The target is single-stranded DNA-binding protein, or possibly one domain of it.

Target sequence: MSTIKNHVQLIGNVGQKPIITNLENDKKVARLSLATNENYKNNKGEKQTDTNWHSIVAWGKIEGIIEEFVYQGKKIGIAGKLKTRNYESKGGEKQYVTEIIVNEILLLKGNSNK

Starting minibinder: SLPHILAIMRFMRQLHANFMAELRALQAQGDGAETRRRIESLEMNYEANMQILRDELAESMREYLAQ

Backbone model:
Amino acid sequence: MSTIKNHVQLIGNVGQKPIITNLENDKKVARLSLATNENYKNNKGEKQTDTNWHSIVAWGKIEGIIEEFVYQGKKIGIAGKLKTRNYESKGGEKQYVTEIIVNEILLLKGNSNK
Amino acid sequence: SLPHILAIMRFMRQLHANFMAELRALQAQGDGAETRRRIESLEMNYEANMQILRDELAESMREYLAQ
Repeated sequence: MSTIKNHVQLIGNVGQKPIITNLENDKKVARLSLATNENYKNNKGEKQTDTNWHSIVAWGKIEGIIEEFVYQGKKIGIAGKLKTRNYESKGGEKQYVTEIIVNEILLLKGNSNK
Repeated sequence: SLPHILAIMRFMRQLHANFMAELRALQAQGDGAETRRRIESLEMNYEANMQILRDELAESMREYLAQ
């Protein structure tokens, strides 16, 4: 559960198709990347857009929703919390990654180009 | 569906509350040029995201009321 100490809410578009991993005891985890756009004006007054990529992880009920309904490019909203984990690269160096553990998902209809 | 409509509204409330908190934090930092640019960016992104949710809400309401 996210709290004011650690709470993230994003709206964006899914990158590649979510990756579903089967674990022991019939547990599954869904992993995906989510692109969010940040709009701003630079010091010359020109409108700019920065795209940021976020690592999204979901378990349980949320994993199931992602597995069934989420595909490449889909627009979604998520709420969750940040979590940093470590892994060792093949060169033996410790690496870390910050992920968002989702506790709420909103399936959105994409923009129509009509 | 009603559950979907309620979920959209929950996201809108959360988005608005976060916007107000971030705005208050930036305003507390003074009124320099950098702070003003950050407030403008915060407002632009809030409106963009809220518009996405408003559009989804309107569509979901039309579908719900057409039953």

All the structures here are models, and every statement about binding rests on a prediction for the interface, with nothing measured.

The first variant gives the binder histidine in place of Leu15, valine in place of Glu56 and isoleucine in place of Glu59. Computed binding goes down sharply. His15 loses leucine's backbone hydrogen bond to target Gln9. Both glutamates lie against target Lys109, with Glu56 hydrogen-bonding to its backbone, and neither replacement keeps that contact. Greasy side chains probably suit this charged loop poorly.

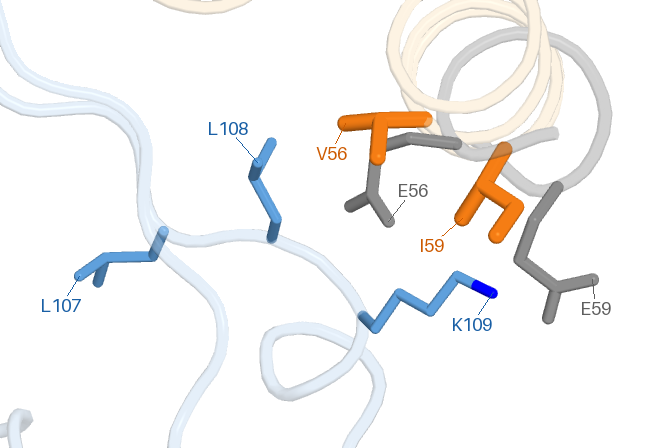
Valine in place of Glu56 and isoleucine in place of Glu59 near target Leu108 and Lys109, with old side chains gray, new ones orange and target residues blue. In every panel, a dashed line is a polar contact in that particular model; the text counts only contacts that most of the models share.

With valine in place of Ile8, glycine in place of Ala48 and phenylalanine in place of Leu53, computed binding goes down. Val8 still meets target Leu106, and Phe53 now reaches it too, but binder Gln14 and Leu15 lose their hydrogen bonds to target Gln9. Glycine may also loosen the second helix.

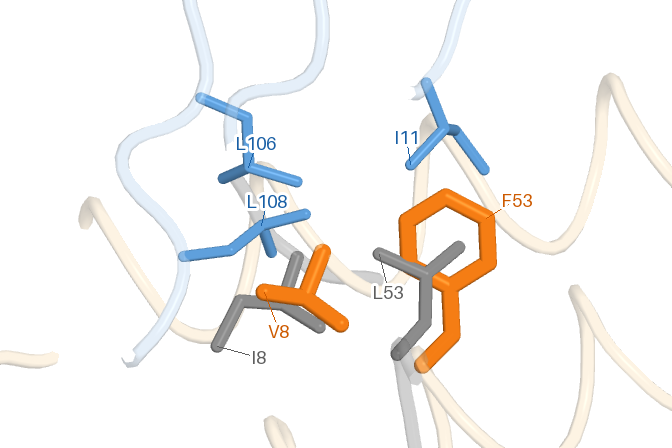
Phenylalanine in place of Leu53 and valine in place of Ile8, with target Ile11, Leu106 and Leu108.

Valine in place of Ile8, on its own, sends computed binding up, and this variant becomes the incumbent, the design on which further substitutions are made. Both side chains rest on target Leu106, so the contacts leave the gain unexplained. The previous drop now seems to trace to Gly48, Phe53 or both.

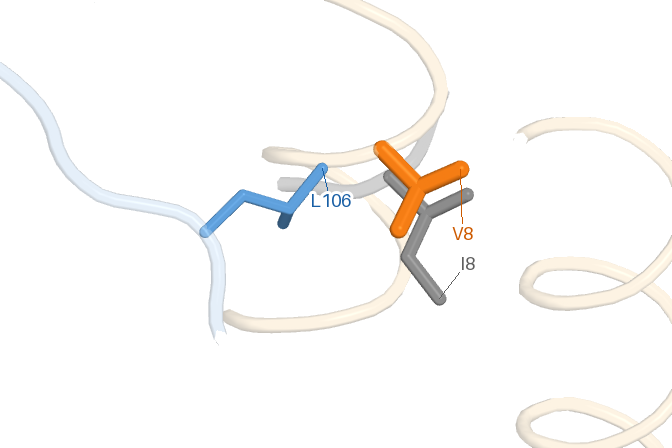
Valine in place of Ile8, beside target Leu106.

Next come tryptophan in place of Ala7, leucine in place of Ile52 and glutamine in place of Glu59. Computed binding goes far down, and the model cannot place the binder reliably. Ala7 only grazes target Glu104 and Leu106, perhaps leaving too little room for tryptophan. Ile52 on target Ile11 and Glu59 on target Lys109 are also altered, so the cause stays open.

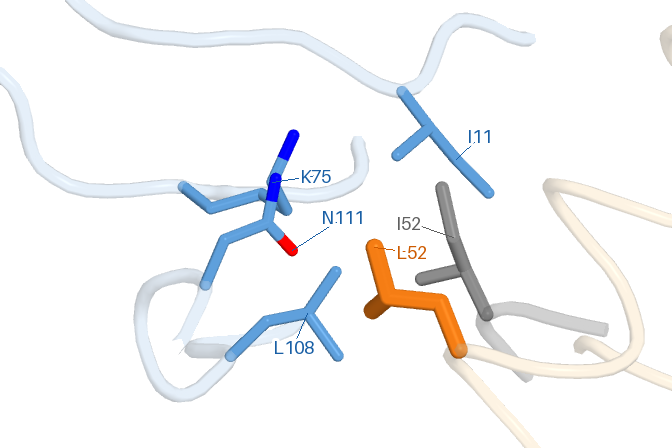
Leucine in place of Ile52, with target Ile11, Lys75 and Leu108.

Leucine in place of Phe11, with alanine in place of Leu53, takes computed binding down steeply. On the first helix, Phe11 lies across target Gln9, Gly77, Ile78, Glu104 and Leu106, and makes a backbone hydrogen bond to Gln9. Leucine meets only target Ile11 and Leu106, while Ala53 lets go of target Ile11. Both changes plausibly leave the strands underpacked.

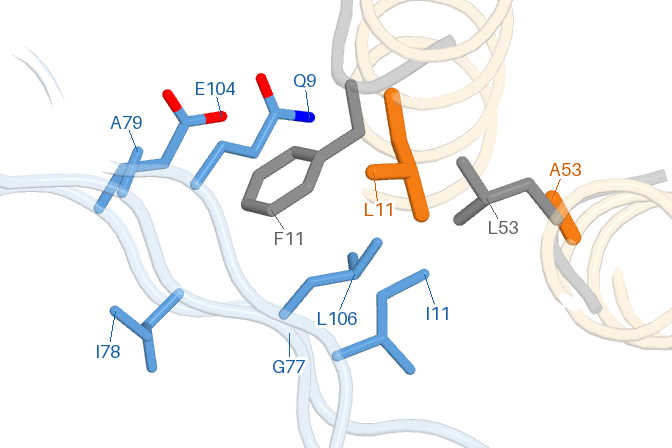
Leucine in place of Phe11 and alanine in place of Leu53, with target Gln9, Ile11, Gly77 and Leu106.

When alanine in place of Arg10 accompanies leucine in place of Phe11, computed binding again goes far down. No dependable complex emerges. The pair removes both the aromatic ring and Arg10's salt bridge to target Glu104, and their shares cannot be separated.

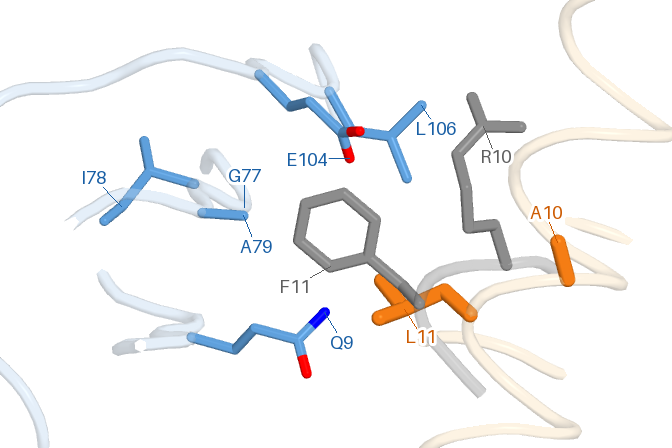
Leucine in place of Phe11 and alanine in place of Arg10, with target Gln9, Ile78 and Glu104.

Another variant has leucine in place of Ala7, tyrosine in place of Phe11 and phenylalanine in place of Glu56. Computed binding goes down heavily, leaving the binder's position uncertain. Crowding at binder position 7 is one possible cause, and losing glutamate beside target Lys109 is another. Tyrosine's own effect cannot be read here.

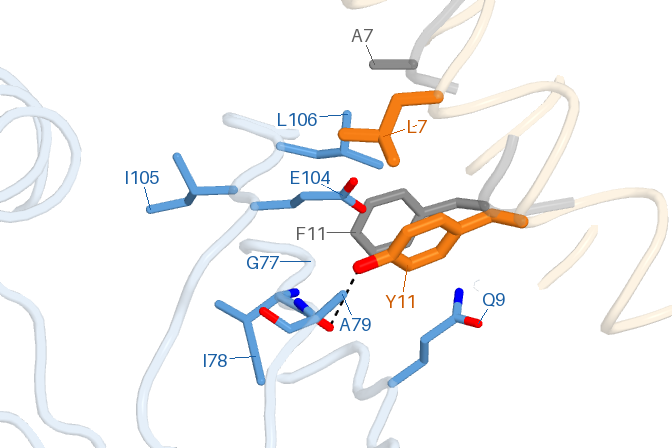
Tyrosine in place of Phe11 and leucine in place of Ala7, with target Gln9, Glu104 and Leu106.

Alanine in place of Glu40 leaves computed binding about level. In the incumbent this glutamate only brushes target Lys41, so there seems little to lose, and it stays.

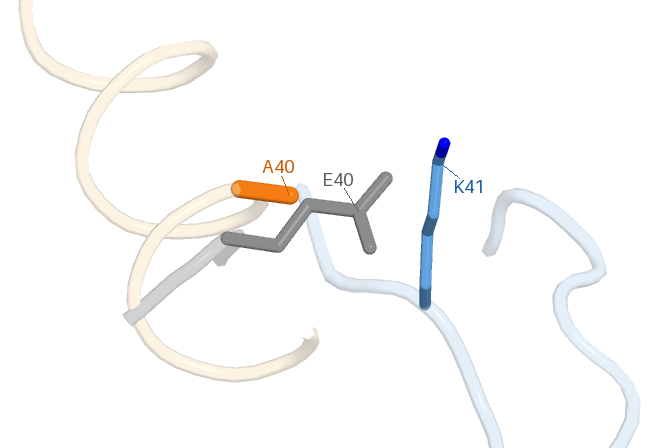
Alanine in place of Glu40, near target Lys41.

With arginine in place of both Gln14 and Ser41, computed binding goes up, making this the incumbent. Gln14 hydrogen-bonds to target Gln9, whereas Arg14 lies along target His7 and Gln9 and forms a salt bridge with Glu104. Arg41 keeps serine's contact with target Tyr40 and extends to Glu38. Long, positive side chains appear to suit these acidic patches, though either could be responsible.

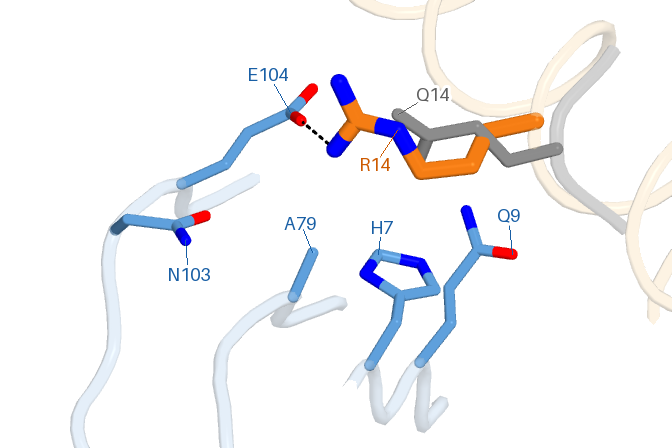
Arginine in place of Gln14, with target His7, Gln9 and Glu104.

Lysine in place of His4, valine in place of Ala7 and methionine in place of Phe11 together bring computed binding down. Lys4 and Val7 both settle against target Leu106, but Met11 misses target Ile11 and Gly77, which the ring now covers. Binder Leu15 also leaves target Gln9.

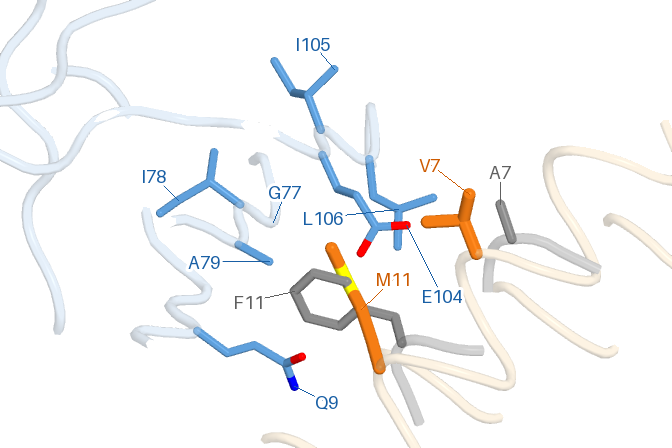
Methionine in place of Phe11 and valine in place of Ala7, with target Gln9, Gly77 and Leu106.

Computed binding hardly moves with alanine in place of Arg24. Neither side chain makes lasting contact with the target, and the incumbent stands.

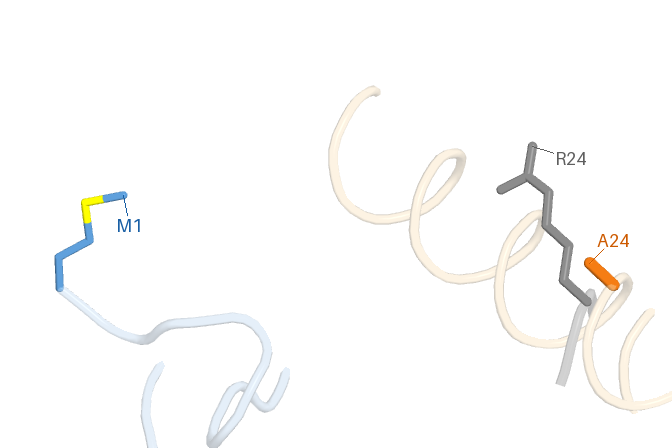
Alanine in place of Arg24, with target Met1.

A variant with methionine in place of Phe11, histidine in place of Arg41 and aspartate in place of Glu56 sees computed binding go down. Met11 and Asp56 keep their predecessors' partners, and His41 even adds hydrogen bonds to target Glu38 and the Asn39 backbone, although binder Leu15 again leaves target Gln9. The contacts explain little, but a flexible methionine may fit less snugly than a flat ring.

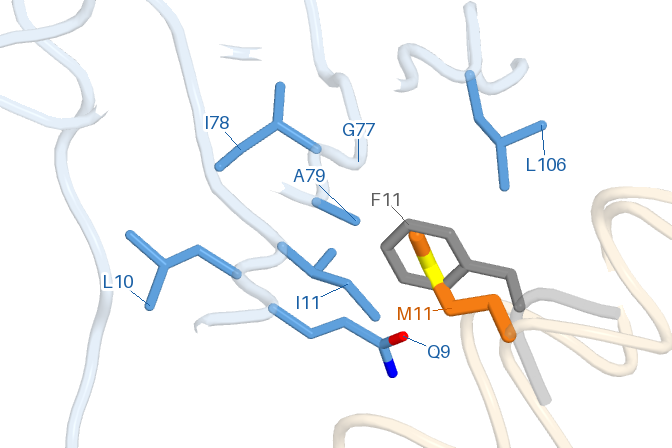
Methionine in place of Phe11, with target Gln9, Ile11, Gly77 and Ile78.

Given aspartate in place of Glu40 and phenylalanine in place of Asn49, computed binding goes down. Asp40 loses only a faint touch on target Lys41, and Phe49 meets target Ile11 just as asparagine does. Since binder position 40 tolerates alanine, the bulky ring is the likelier cause, though the contacts do not show why.

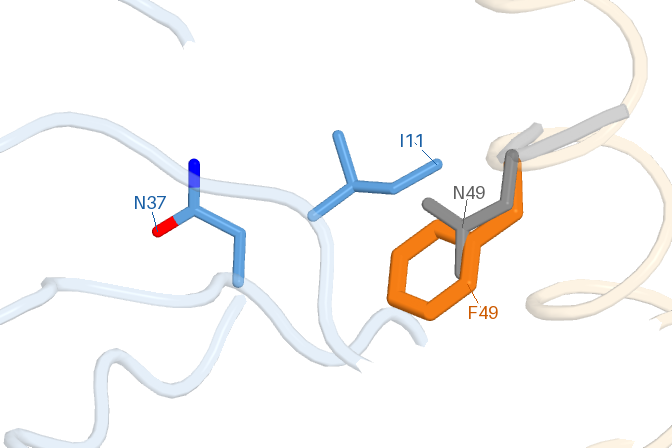
Phenylalanine in place of Asn49, with target Ile11 and Asn37.

Tyrosine in place of Phe11, paired with phenylalanine in place of Arg24, leaves computed binding essentially unchanged. Tyr11 preserves the ring's contacts and adds hydrogen bonds to the backbone of target Leu10 and Ile78, while Phe24 stays clear of the target. Burying a hydroxyl may cost about what those bonds repay. The incumbent keeps Phe11.

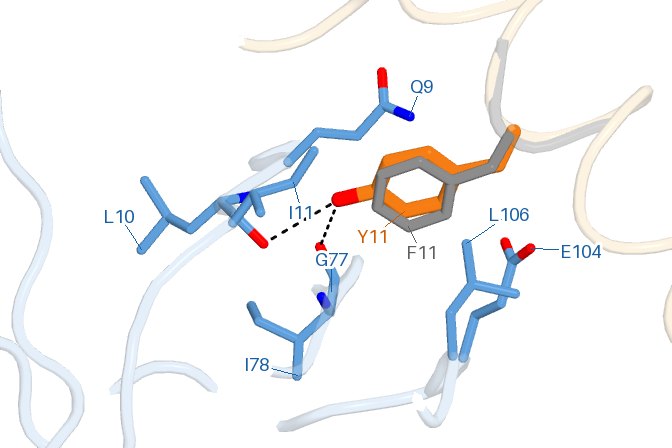
Tyrosine in place of Phe11, with target Gln9, Leu10 and Ile78.

The next variant carries glutamate in place of Met9, aspartate in place of Glu40 and tyrosine in place of Leu57. Computed binding goes up, and all three pass into the new incumbent. None touches the target steadily. Binder Phe11 trades target Ile11 for Glu104, and binder Leu15 leaves target Gln9, so that contact appears dispensable. The gain may be indirect, through how the helices sit.

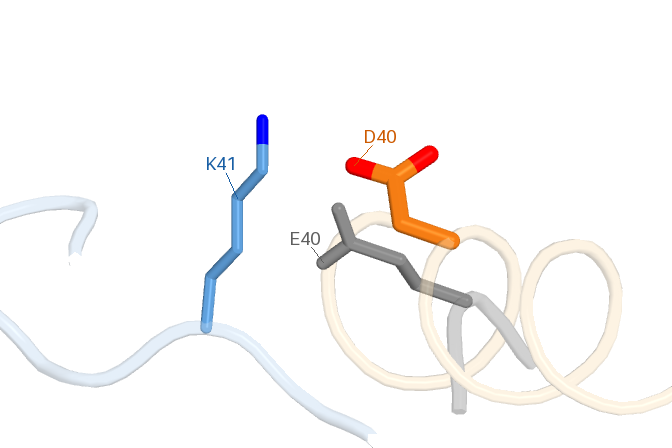
Aspartate in place of Glu40, near target Lys41.

Valine in place of Arg41 makes computed binding go down. By now Arg41 forms salt bridges with target Glu38 and Asp50 as well as lying on Tyr40, and valine keeps only the Tyr40 contact. This lone substitution shows that the arginine matters to the prediction, probably through its reach and charge.

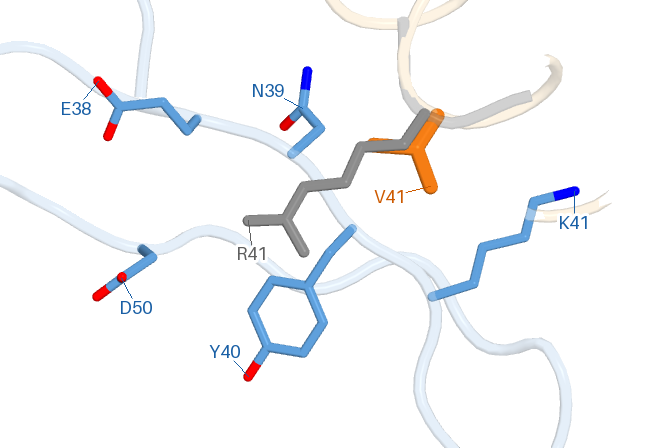
Valine in place of Arg41, with target Glu38, Tyr40 and Asp50.

With asparagine in place of Phe11, lysine in place of Arg41 and threonine in place of Leu53, computed binding goes down a long way. The model finds no trustworthy arrangement. Lysine preserves the charge, so suspicion falls mainly on the small polar residues replacing hydrophobic cover over target Ile11, Ile78 and Leu106.

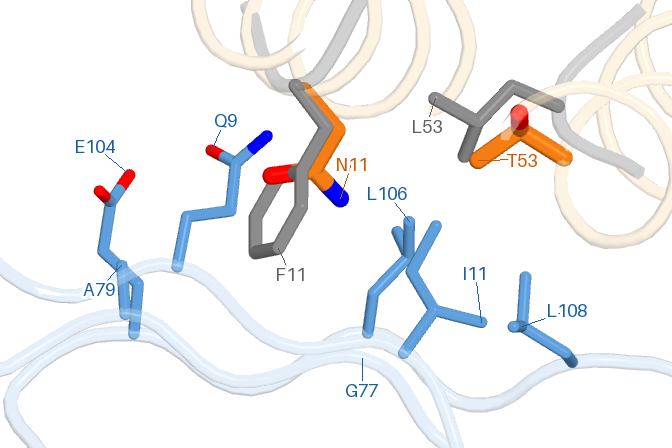
Asparagine in place of Phe11 and threonine in place of Leu53, overlaid on the earlier design's pose with target Gln9, Ile11 and Leu106.

Leucine in place of Phe11, phenylalanine in place of Leu53 and isoleucine in place of Glu56 drive computed binding far down, again without a reliable placement. A ring at binder position 53 does not rescue the loss of one at 11, and isoleucine cannot supply Glu56's salt bridge and hydrogen bond to target Lys109.

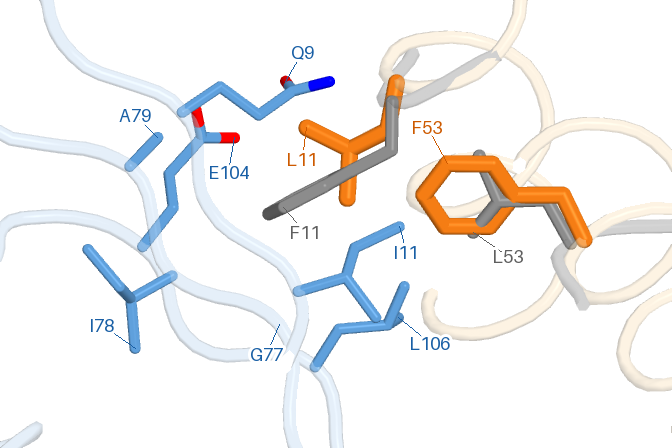
Leucine in place of Phe11 and phenylalanine in place of Leu53, overlaid on the earlier design's pose with target Gln9, Ile11 and Leu106.

The best design is therefore the incumbent carrying Val8, Glu9, Arg14, Asp40, Arg41 and Tyr57. Its computed binding is far above the starting design's, and its interface is modelled with confidence.

Final sequence: SLPHILAVERFMRRLHANFMAELRALQAQGDGAETRRRIDRLEMNYEANMQILRDEYAESMREYLAQ

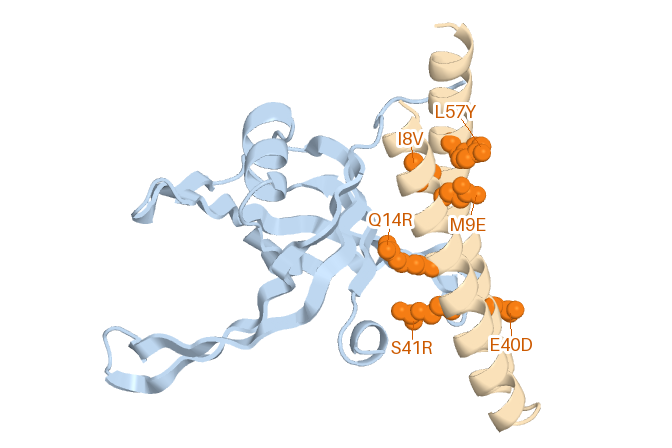
The whole final complex, with the target pale blue, the binder pale orange and side chains that differ from the start as orange spheres.

The predictions favor an aromatic ring at binder position 11, over target Gln9, Gly77, Ile78 and Leu106. Phenylalanine serves and tyrosine can match it, while every variant with leucine, methionine or asparagine there fares worse, always alongside other substitutions. Around the ring, the favored packing is Val8 on target Leu106, and Asn49, Ile52 and Leu53 on target Ile11.

Farther out, the predictions favor complementary charges: binder Arg10 and Arg14 for target Glu104, binder Arg41 for target Glu38 and Asp50, and binder Glu56, Glu59 and Glu63 for target Lys109. Binder Met44 and Asn45, never varied, hold the strand around target Asn39, while binder positions 24 and 40 are forgiving. On the evidence of combined substitutions, the things to avoid are enlarging Ala7, putting rings at 49 or 53, shrinking Leu53 and making Glu56 hydrophobic.